# Mutations in a minibinder against a Yersinia RNase A-like protein

The starting design is a 63-residue minibinder that lays its β-sheet across a helix and neighboring loop of an RNase A-like domain-containing protein from Yersinia pseudotuberculosis. All structures and binding outcomes here are computed, not measured.

Target sequence: MKPGGHTIDKHVSKSPEDLIKRFASSPNMKVSTSFTNLRLAEESISDALRYNTEWIKVWAASSTRTASPFVINHSMGRVIGYGVRRGEQAVTKLTKFRVVIRFEAFHGKPYYILTAYPTF

Starting design: VEIEEVKVDGGEYFPIFEGGNIVAMIRVRPDTVTLTFNPSVRSPEEIARILLIAYLFLREYRR

Co-folded model of the target and the binder:
Amino acid sequence: MKPGGHTIDKHVSKSPEDLIKRFASSPNMKVSTSFTNLRLAEESISDALRYNTEWIKVWAASSTRTASPFVINHSMGRVIGYGVRRGEQAVTKLTKFRVVIRFEAFHGKPYYILTAYPTF
Amino acid sequence: VEIEEVKVDGGEYFPIFEGGNIVAMIRVRPDTVTLTFNPSVRSPEEIARILLIAYLFLREYRR
């Protein structure tokens, strides 16, 4: 069982209809996005974490590690998902995404994934 | 903006924080000093501001 794995389910394999529907339940939301599927989400997250190993190591050793999550903005250089802007019907293919990790001091794990989603 | 000294795995680092988020990282090696920006930093104005902050910090840095 992956820590935080259920947290990204809201952003995986969602239909354009599902993405638009989220605006009704989240009045302040300006964009709604989804990874194409779970495999691409996992590959994207793994690549982002691997690329940022040094940054994560420094953050995890910093005094702010528990006060603020670490935000990674990353790109695979290829389409990994799609999104819709509020008030628009057009679906935009996305190559960029965000991974948010939070420091976890237990069980020898330096962090867990709080959330991840494609970004415009 | 805050700069913190972090030593980890034999490396000497000075992450630059803005609002609790790392926006850039200074790494000090015996022969070189590098500044790397968080990819989220895009605006020329913010880049210029961080460069100035890093420059002023490094000018006062002592070993």

Binder Val6, Val8, Tyr13, Pro15 and Met25 surround target Val58, while binder Ile22, Met25, Thr36 and Asn38 cover target Trp55. Around this largely hydrophobic center, binder Asp9 and Arg27 form salt bridges with target Lys57 and Glu54, respectively, and binder Glu4 hydrogen-bonds to target Ser63.

## 1. E4Y/F37K/S40G

E4Y/F37K/S40G leaves computed binding about the same, so the start remains the working design. On the binder's first strand, Tyr4 preserves glutamate's hydrogen bonding to target Ser63 and extends it to Thr64, which may explain the tolerance. Binder positions 37 and 40 stay marginal to the interface.

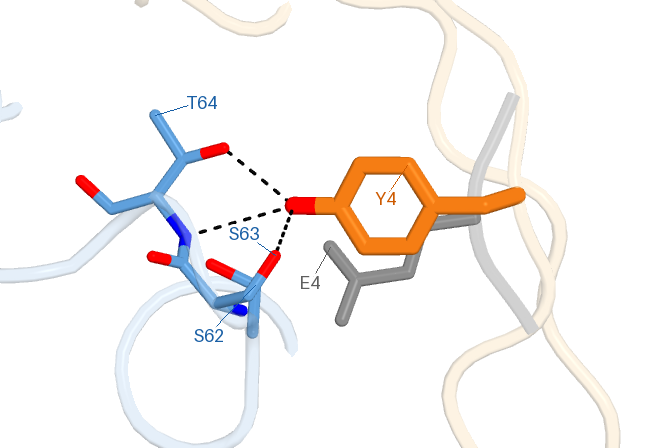
E4Y beside target Ser62, Ser63 and Thr64, with the old side chain gray, the new one orange and target residues blue. These views use one predicted model apiece and draw its polar contacts as dashes; only those that persist from model to model count as bonds in the text.

## 2. V1M/G20N/R27K/T36S

V1M/G20N/R27K/T36S is favored by the calculation and becomes the working design. In a binder loop, Asn20 rests against target Ser68, which glycine hardly reached. Lys27 keeps the salt bridge to target Glu54, the smaller Ser36 largely withdraws from target Trp55, and Met1 makes no lasting contact. The added loop contact may contribute, but no mutation is tested alone.

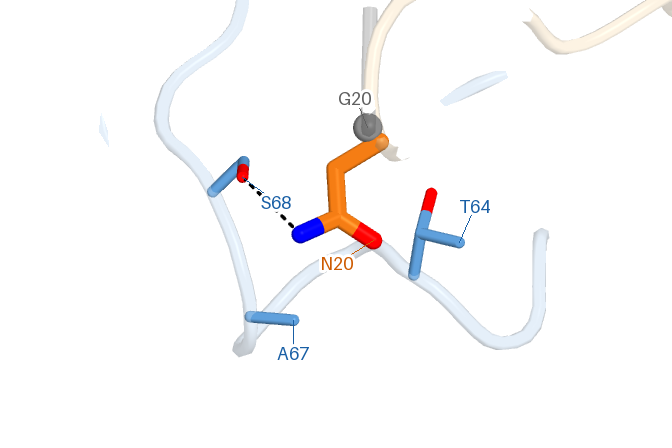
G20N beside target Thr64, Ala67 and Ser68.

## 3. F17L/I22F/K27R

F17L/I22F/K27R makes little difference to predicted binding and is not kept. On the fourth strand, Phe22 adds target Val58 and Phe70 to isoleucine's contacts with Trp55 and Trp59, and Leu17 still meets target Thr64. Arg27, however, loses the salt bridge to target Glu54, and binder Val6 loses packing, so gains and losses may cancel.

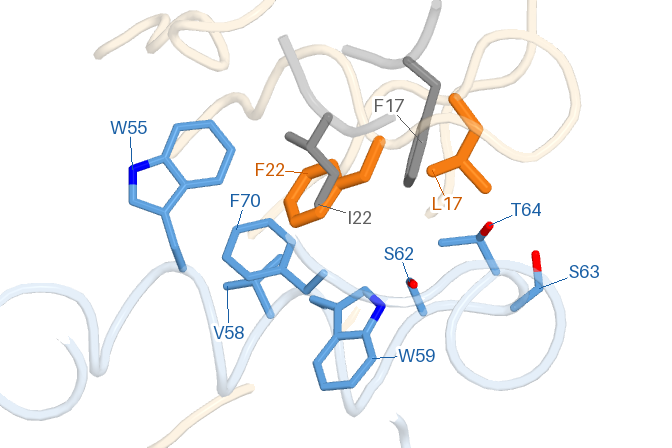
I22F and F17L with target Trp55, Val58, Trp59, Thr64 and Phe70.

## 4. E4S/D9F/F37Y

E4S/D9F/F37Y is strongly disfavored by the calculation and is dropped. The model cannot place it reliably, so explanations rest on the old contacts. Ser4 may be too short to bond to target Ser63, and uncharged Phe9 cannot replace the loop's salt bridge to target Lys57.

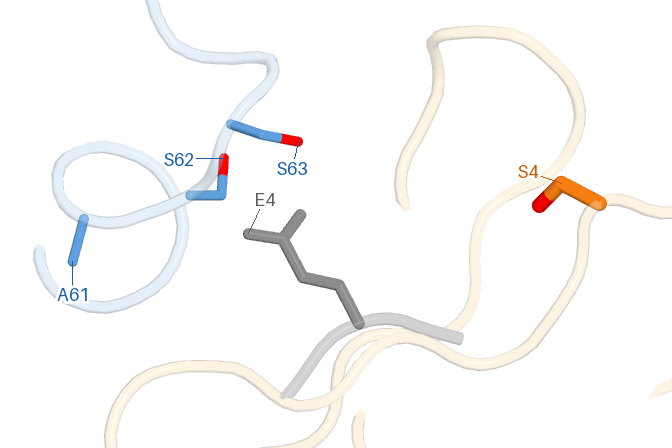
E4S, laid onto the working design's pose, near target Ala61, Ser62 and Ser63.

## 5. Y13D/I22K/F37H

Y13D/I22K/F37H is far less likely to bind, by the model, and is discarded without a dependable complex. Tyr13, on the third strand, had covered target Val58 and hydrogen-bonded to Glu54, which aspartate would probably repel. Lys22 also brings a charge to the spot where isoleucine met target Trp55 and Trp59.

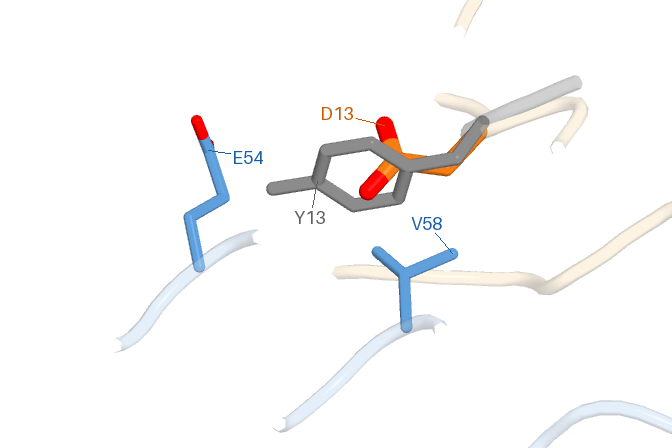
Y13D, laid onto the working design's pose, near target Glu54 and Val58.

## 6. E4Y/V6F/I22V

Computed binding falls sharply with E4Y/V6F/I22V, and the working design stands. No convincing arrangement emerges. Since Tyr4 is tolerated in variant 1, suspicion falls on the others: Phe6 may crowd target Val58, Ala61 and Ser62 where valine fitted, and the shorter Val22 may cover the target tryptophans less well.

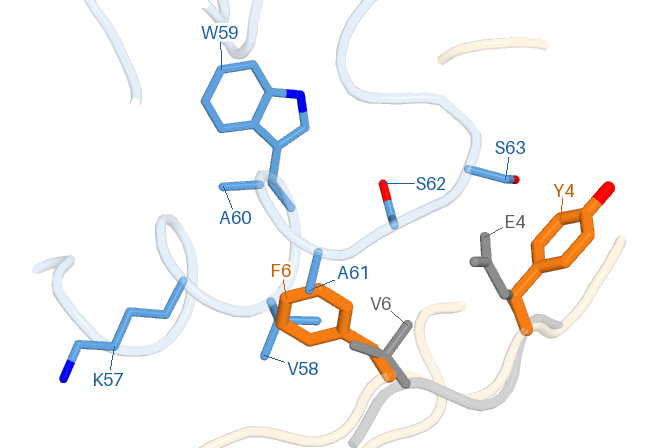
V6F and E4Y, overlaid on the working design's pose, along target Lys57 through Ser63.

## 7. E4F/N20W/S36E/S40D

E4F/N20W/S36E/S40D is a poorer predicted binder and is set aside. Trp20 spreads across target Thr64, Ala67 and Ser68, and Asp40 hydrogen-bonds to target Asn73. But Phe4 gives up the bonds to target Ser63, and Glu36, though bonded to target Trp55, sits near the like charge of Glu54. These costs plausibly outweigh the gains.

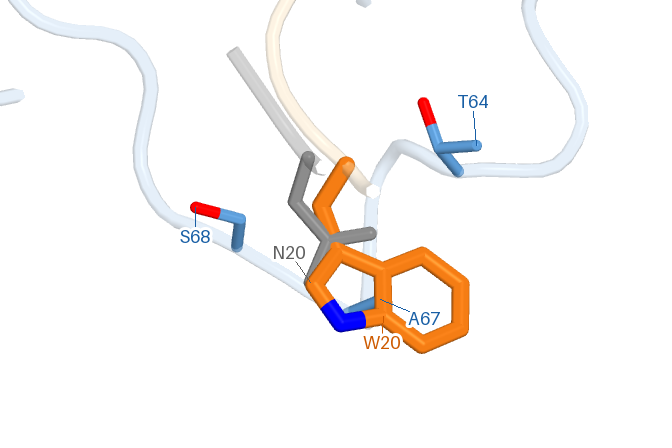
N20W beside target Thr64, Ala67 and Ser68.

## 8. E4T/N38V/R42Q

E4T/N38V/R42Q is expected to hurt and is not adopted. Val38 contacts target Trp55 as asparagine did, and binder position 42 stays off the interface. The likelier cause is the short Thr4, which loses glutamate's hold on target Ser62 and Ser63.

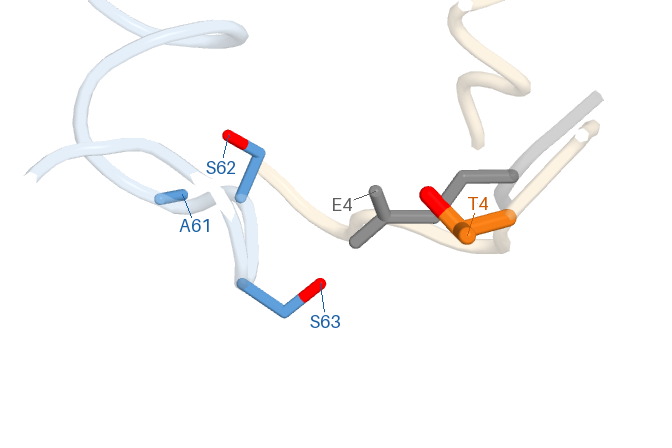
E4T near target Ala61, Ser62 and Ser63.

## 9. P15F/N20H/P39H

The calculation disfavors P15F/N20H/P39H, leaving the working design unchanged. On the third strand, Phe15 reaches beyond proline's partner, target Val58, to Trp55, Trp59 and Ser62, and His39 meets target Asn73. However, His20 only grazes target Ser68, and binder Ile22 and Asn38 lose contact with target Trp59 and Trp55, respectively. The phenyl ring may be displacing its neighbors.

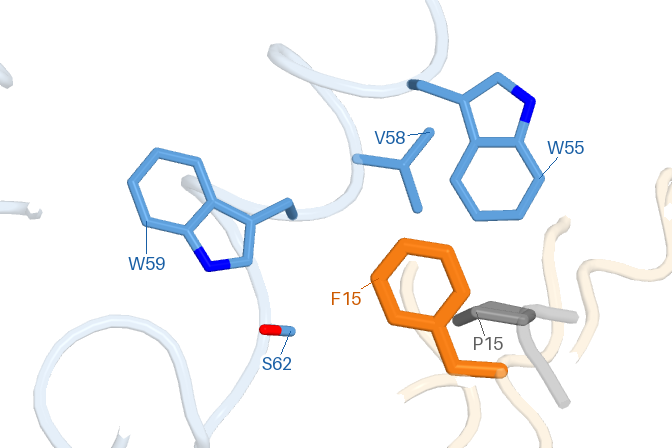
P15F among target Trp55, Val58, Trp59 and Ser62.

## 10. N20G/M25K/S36R

N20G/M25K/S36R is a much poorer predicted binder and is rejected. Its placement is uncertain, but Met25 had lain against target Trp55 and Val58, and burying lysine there is probably costly. Arg36 adds bulk and charge on the adjacent strand, while Gly20 removes the side chain that met target Ser68.

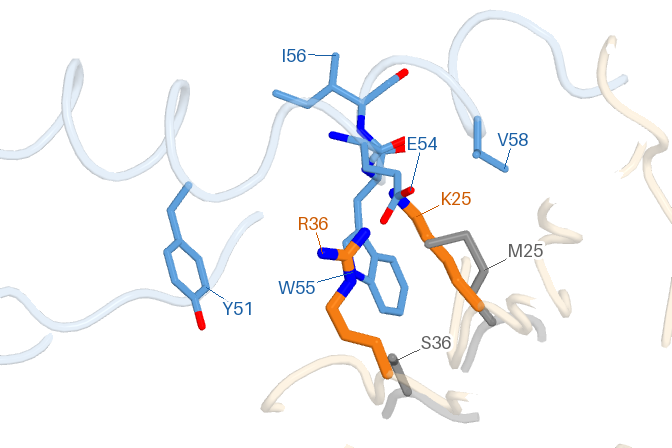
M25K and S36R, overlaid on the working design's pose, near target Glu54, Trp55 and Val58.

## 11. V8A/D9Y/Y13W/F37G

V8A/D9Y/Y13W/F37G lowers computed binding greatly and is dropped, with no trustworthy complex to inspect. Ala8 offers target Val58 less surface, Tyr9 cannot form the salt bridge to target Lys57, and Trp13 lacks tyrosine's hydroxyl for target Glu54. Gly37 could also loosen the binder's fifth strand.

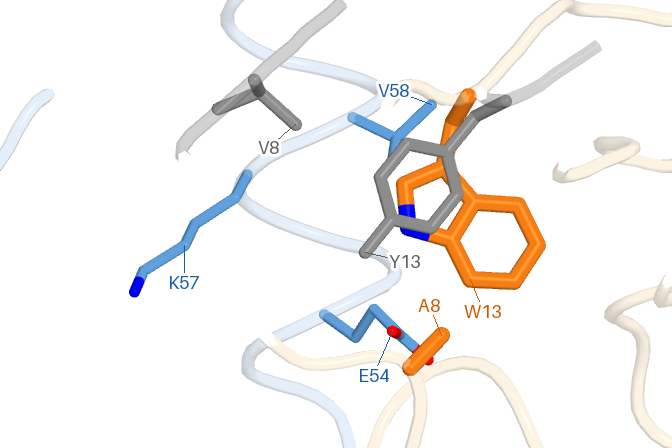
Y13W and V8A, laid onto the working design's pose, near target Glu54, Lys57 and Val58.

## 12. E4V/D9S/F17W

E4V/D9S/F17W is expected to hurt badly and is not kept. The model finds no reliable fit. As in variant 4, the acidic partners of target Ser63 and Lys57 disappear together, so any effect of the bulkier Trp17, where phenylalanine met target Thr64, cannot be separated.

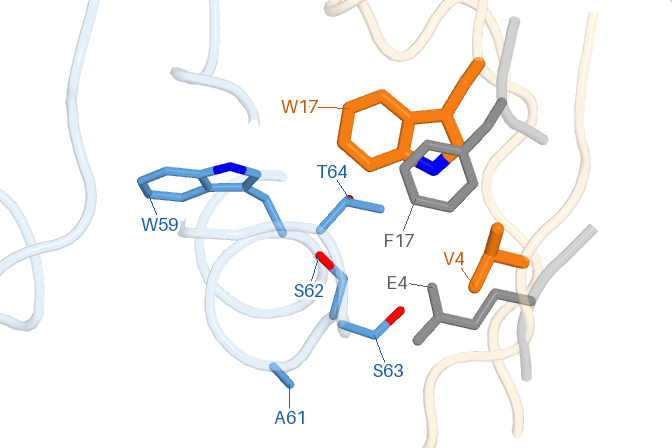
E4V and F17W with target Trp59 and Ala61 through Thr64.

## 13. N38F/S40D/E45R

Computed binding goes up with N38F/S40D/E45R, which becomes the working design. In the loop after the fifth strand, Phe38 keeps asparagine's contact with target Trp55 and adds Phe70, a sensible match of aromatic surfaces. Asp40 hydrogen-bonds to target Asn73, which serine only brushed, while Arg45 on the binder's helix has no steady partner. Both loop mutations may help, although the same Asp40 bond does not rescue variant 7.

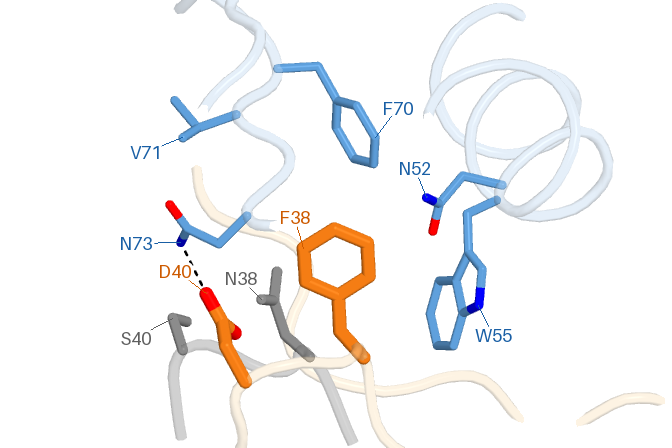
N38F and S40D with target Trp55, Phe70, Val71 and Asn73.

## 14. E4M/D9L/D40R

By the model, E4M/D9L/D40R is far less likely to bind, and it is discarded. The binder shifts on the target. Met4 loses the hydrogen bonds to target Ser63, Leu9 touches target Lys57 without pairing its charge, and Arg40 leaves target Asn73. Together, these polar contacts may hold the sheet in position.

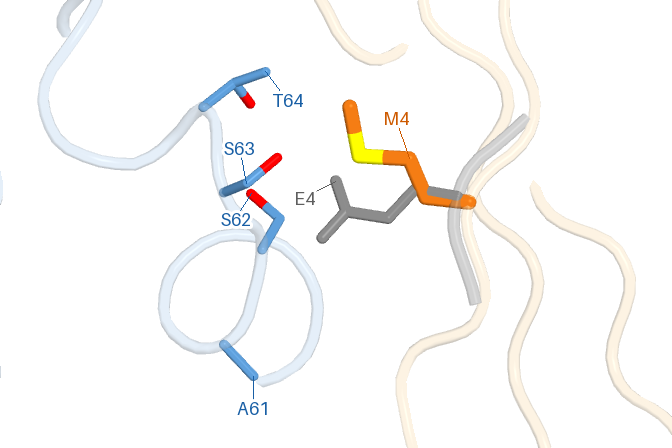
E4M near target Ala61 through Thr64.

## 15. F17Y/N20H/D40Q

F17Y/N20H/D40Q is disfavored by the calculation and is not carried forward. Tyr17 gains hydrogen bonds to target Ser62 and Thr64, and His20 meets target Ala67 as Asn20 now does. Gln40 touches target Asn73 but loses aspartate's hydrogen bond. That loss may matter, though the contacts do not clearly explain the decline.

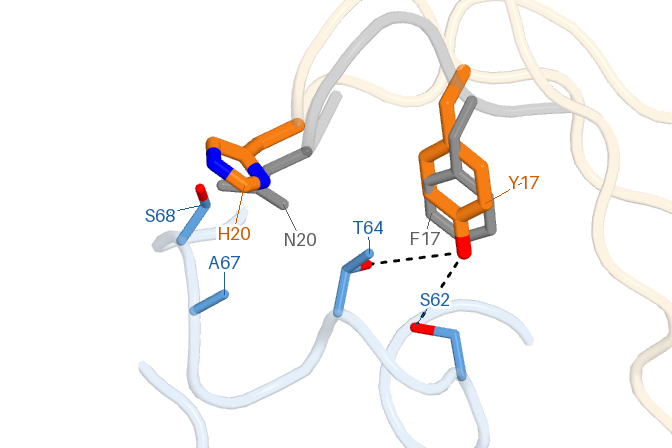
F17Y and N20H with target Ser62, Thr64, Ala67 and Ser68.

## 16. E2R/E12T/R42K

E2R/E12T/R42K is a better predicted binder and becomes the working design. On the first strand, Arg2 skims target Ser63 and Thr64, where glutamate made no lasting contact. Binder positions 12 and 42 remain off the interface, and Val8 regains contact with target Val58. These small changes leave the improvement largely unexplained.

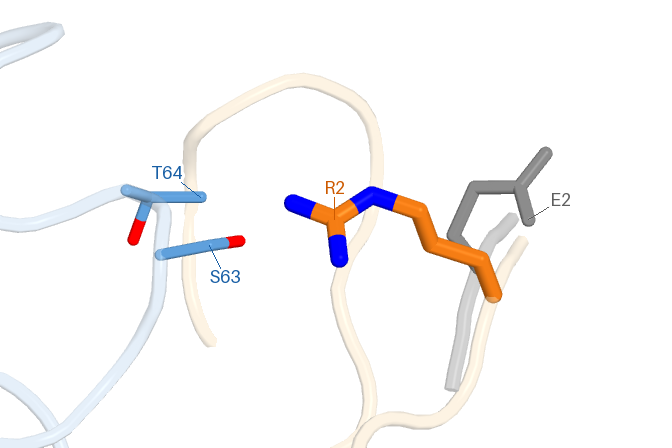
E2R near target Ser63 and Thr64.

## 17. G19D/R29T/R62F

G19D/R29T/R62F leaves computed binding essentially level and is not adopted. The mutations lie in a binder loop, the fourth strand and the helix, respectively, and none of these positions steadily contacts the target before or after.

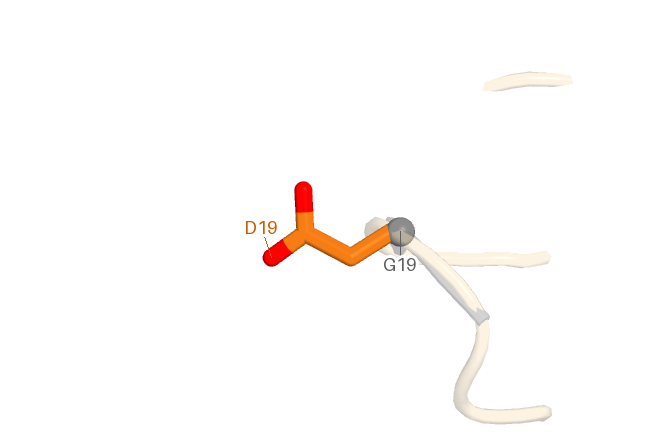
G19D, with no target residue close enough to draw.

## The final design and what the target favors

The best design is variant 16, a far better predicted binder than the start. It carries V1M/E2R/E12T/G20N/R27K/T36S/N38F/S40D/R42K/E45R, accumulated from variants 2, 13 and 16.

Final sequence: MRIEEVKVDGGTYFPIFEGNNIVAMIKVRPDTVTLSFFPDVKSPREIARILLIAYLFLREYRR

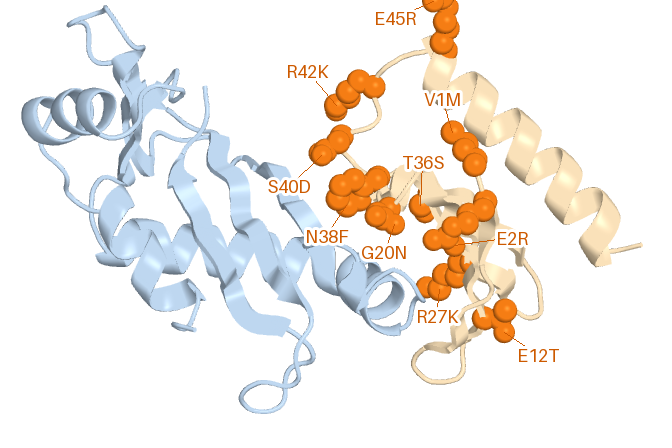
The final complex, with the target pale blue, the binder pale orange and side chains that differ from the start as orange spheres.

Because mutations always come in groups, preferences at single positions are inferences. The predictions favor a hydrophobic binder face over the target helix bearing Trp55 and Val58: compact Val6, Val8 and Pro15, larger Ile22 and Met25, and Tyr13, which also hydrogen-bonds to target Glu54. Binder Phe38 extends this face across target Trp55 and Phe70, and binder Phe17 covers target Ser62 and Thr64.

At the rim, they favor a long hydrogen-bonding side chain at binder position 4 for target Ser63, Asp9 for target Lys57, Lys27 for target Glu54, and Asp40 for target Asn73, with a small residue at binder position 36. They disfavor variants that put short or nonpolar side chains at position 4, remove the charge at 9, add aromatic bulk at 6 or 15, or introduce charge at 13, 22, 25 or 36.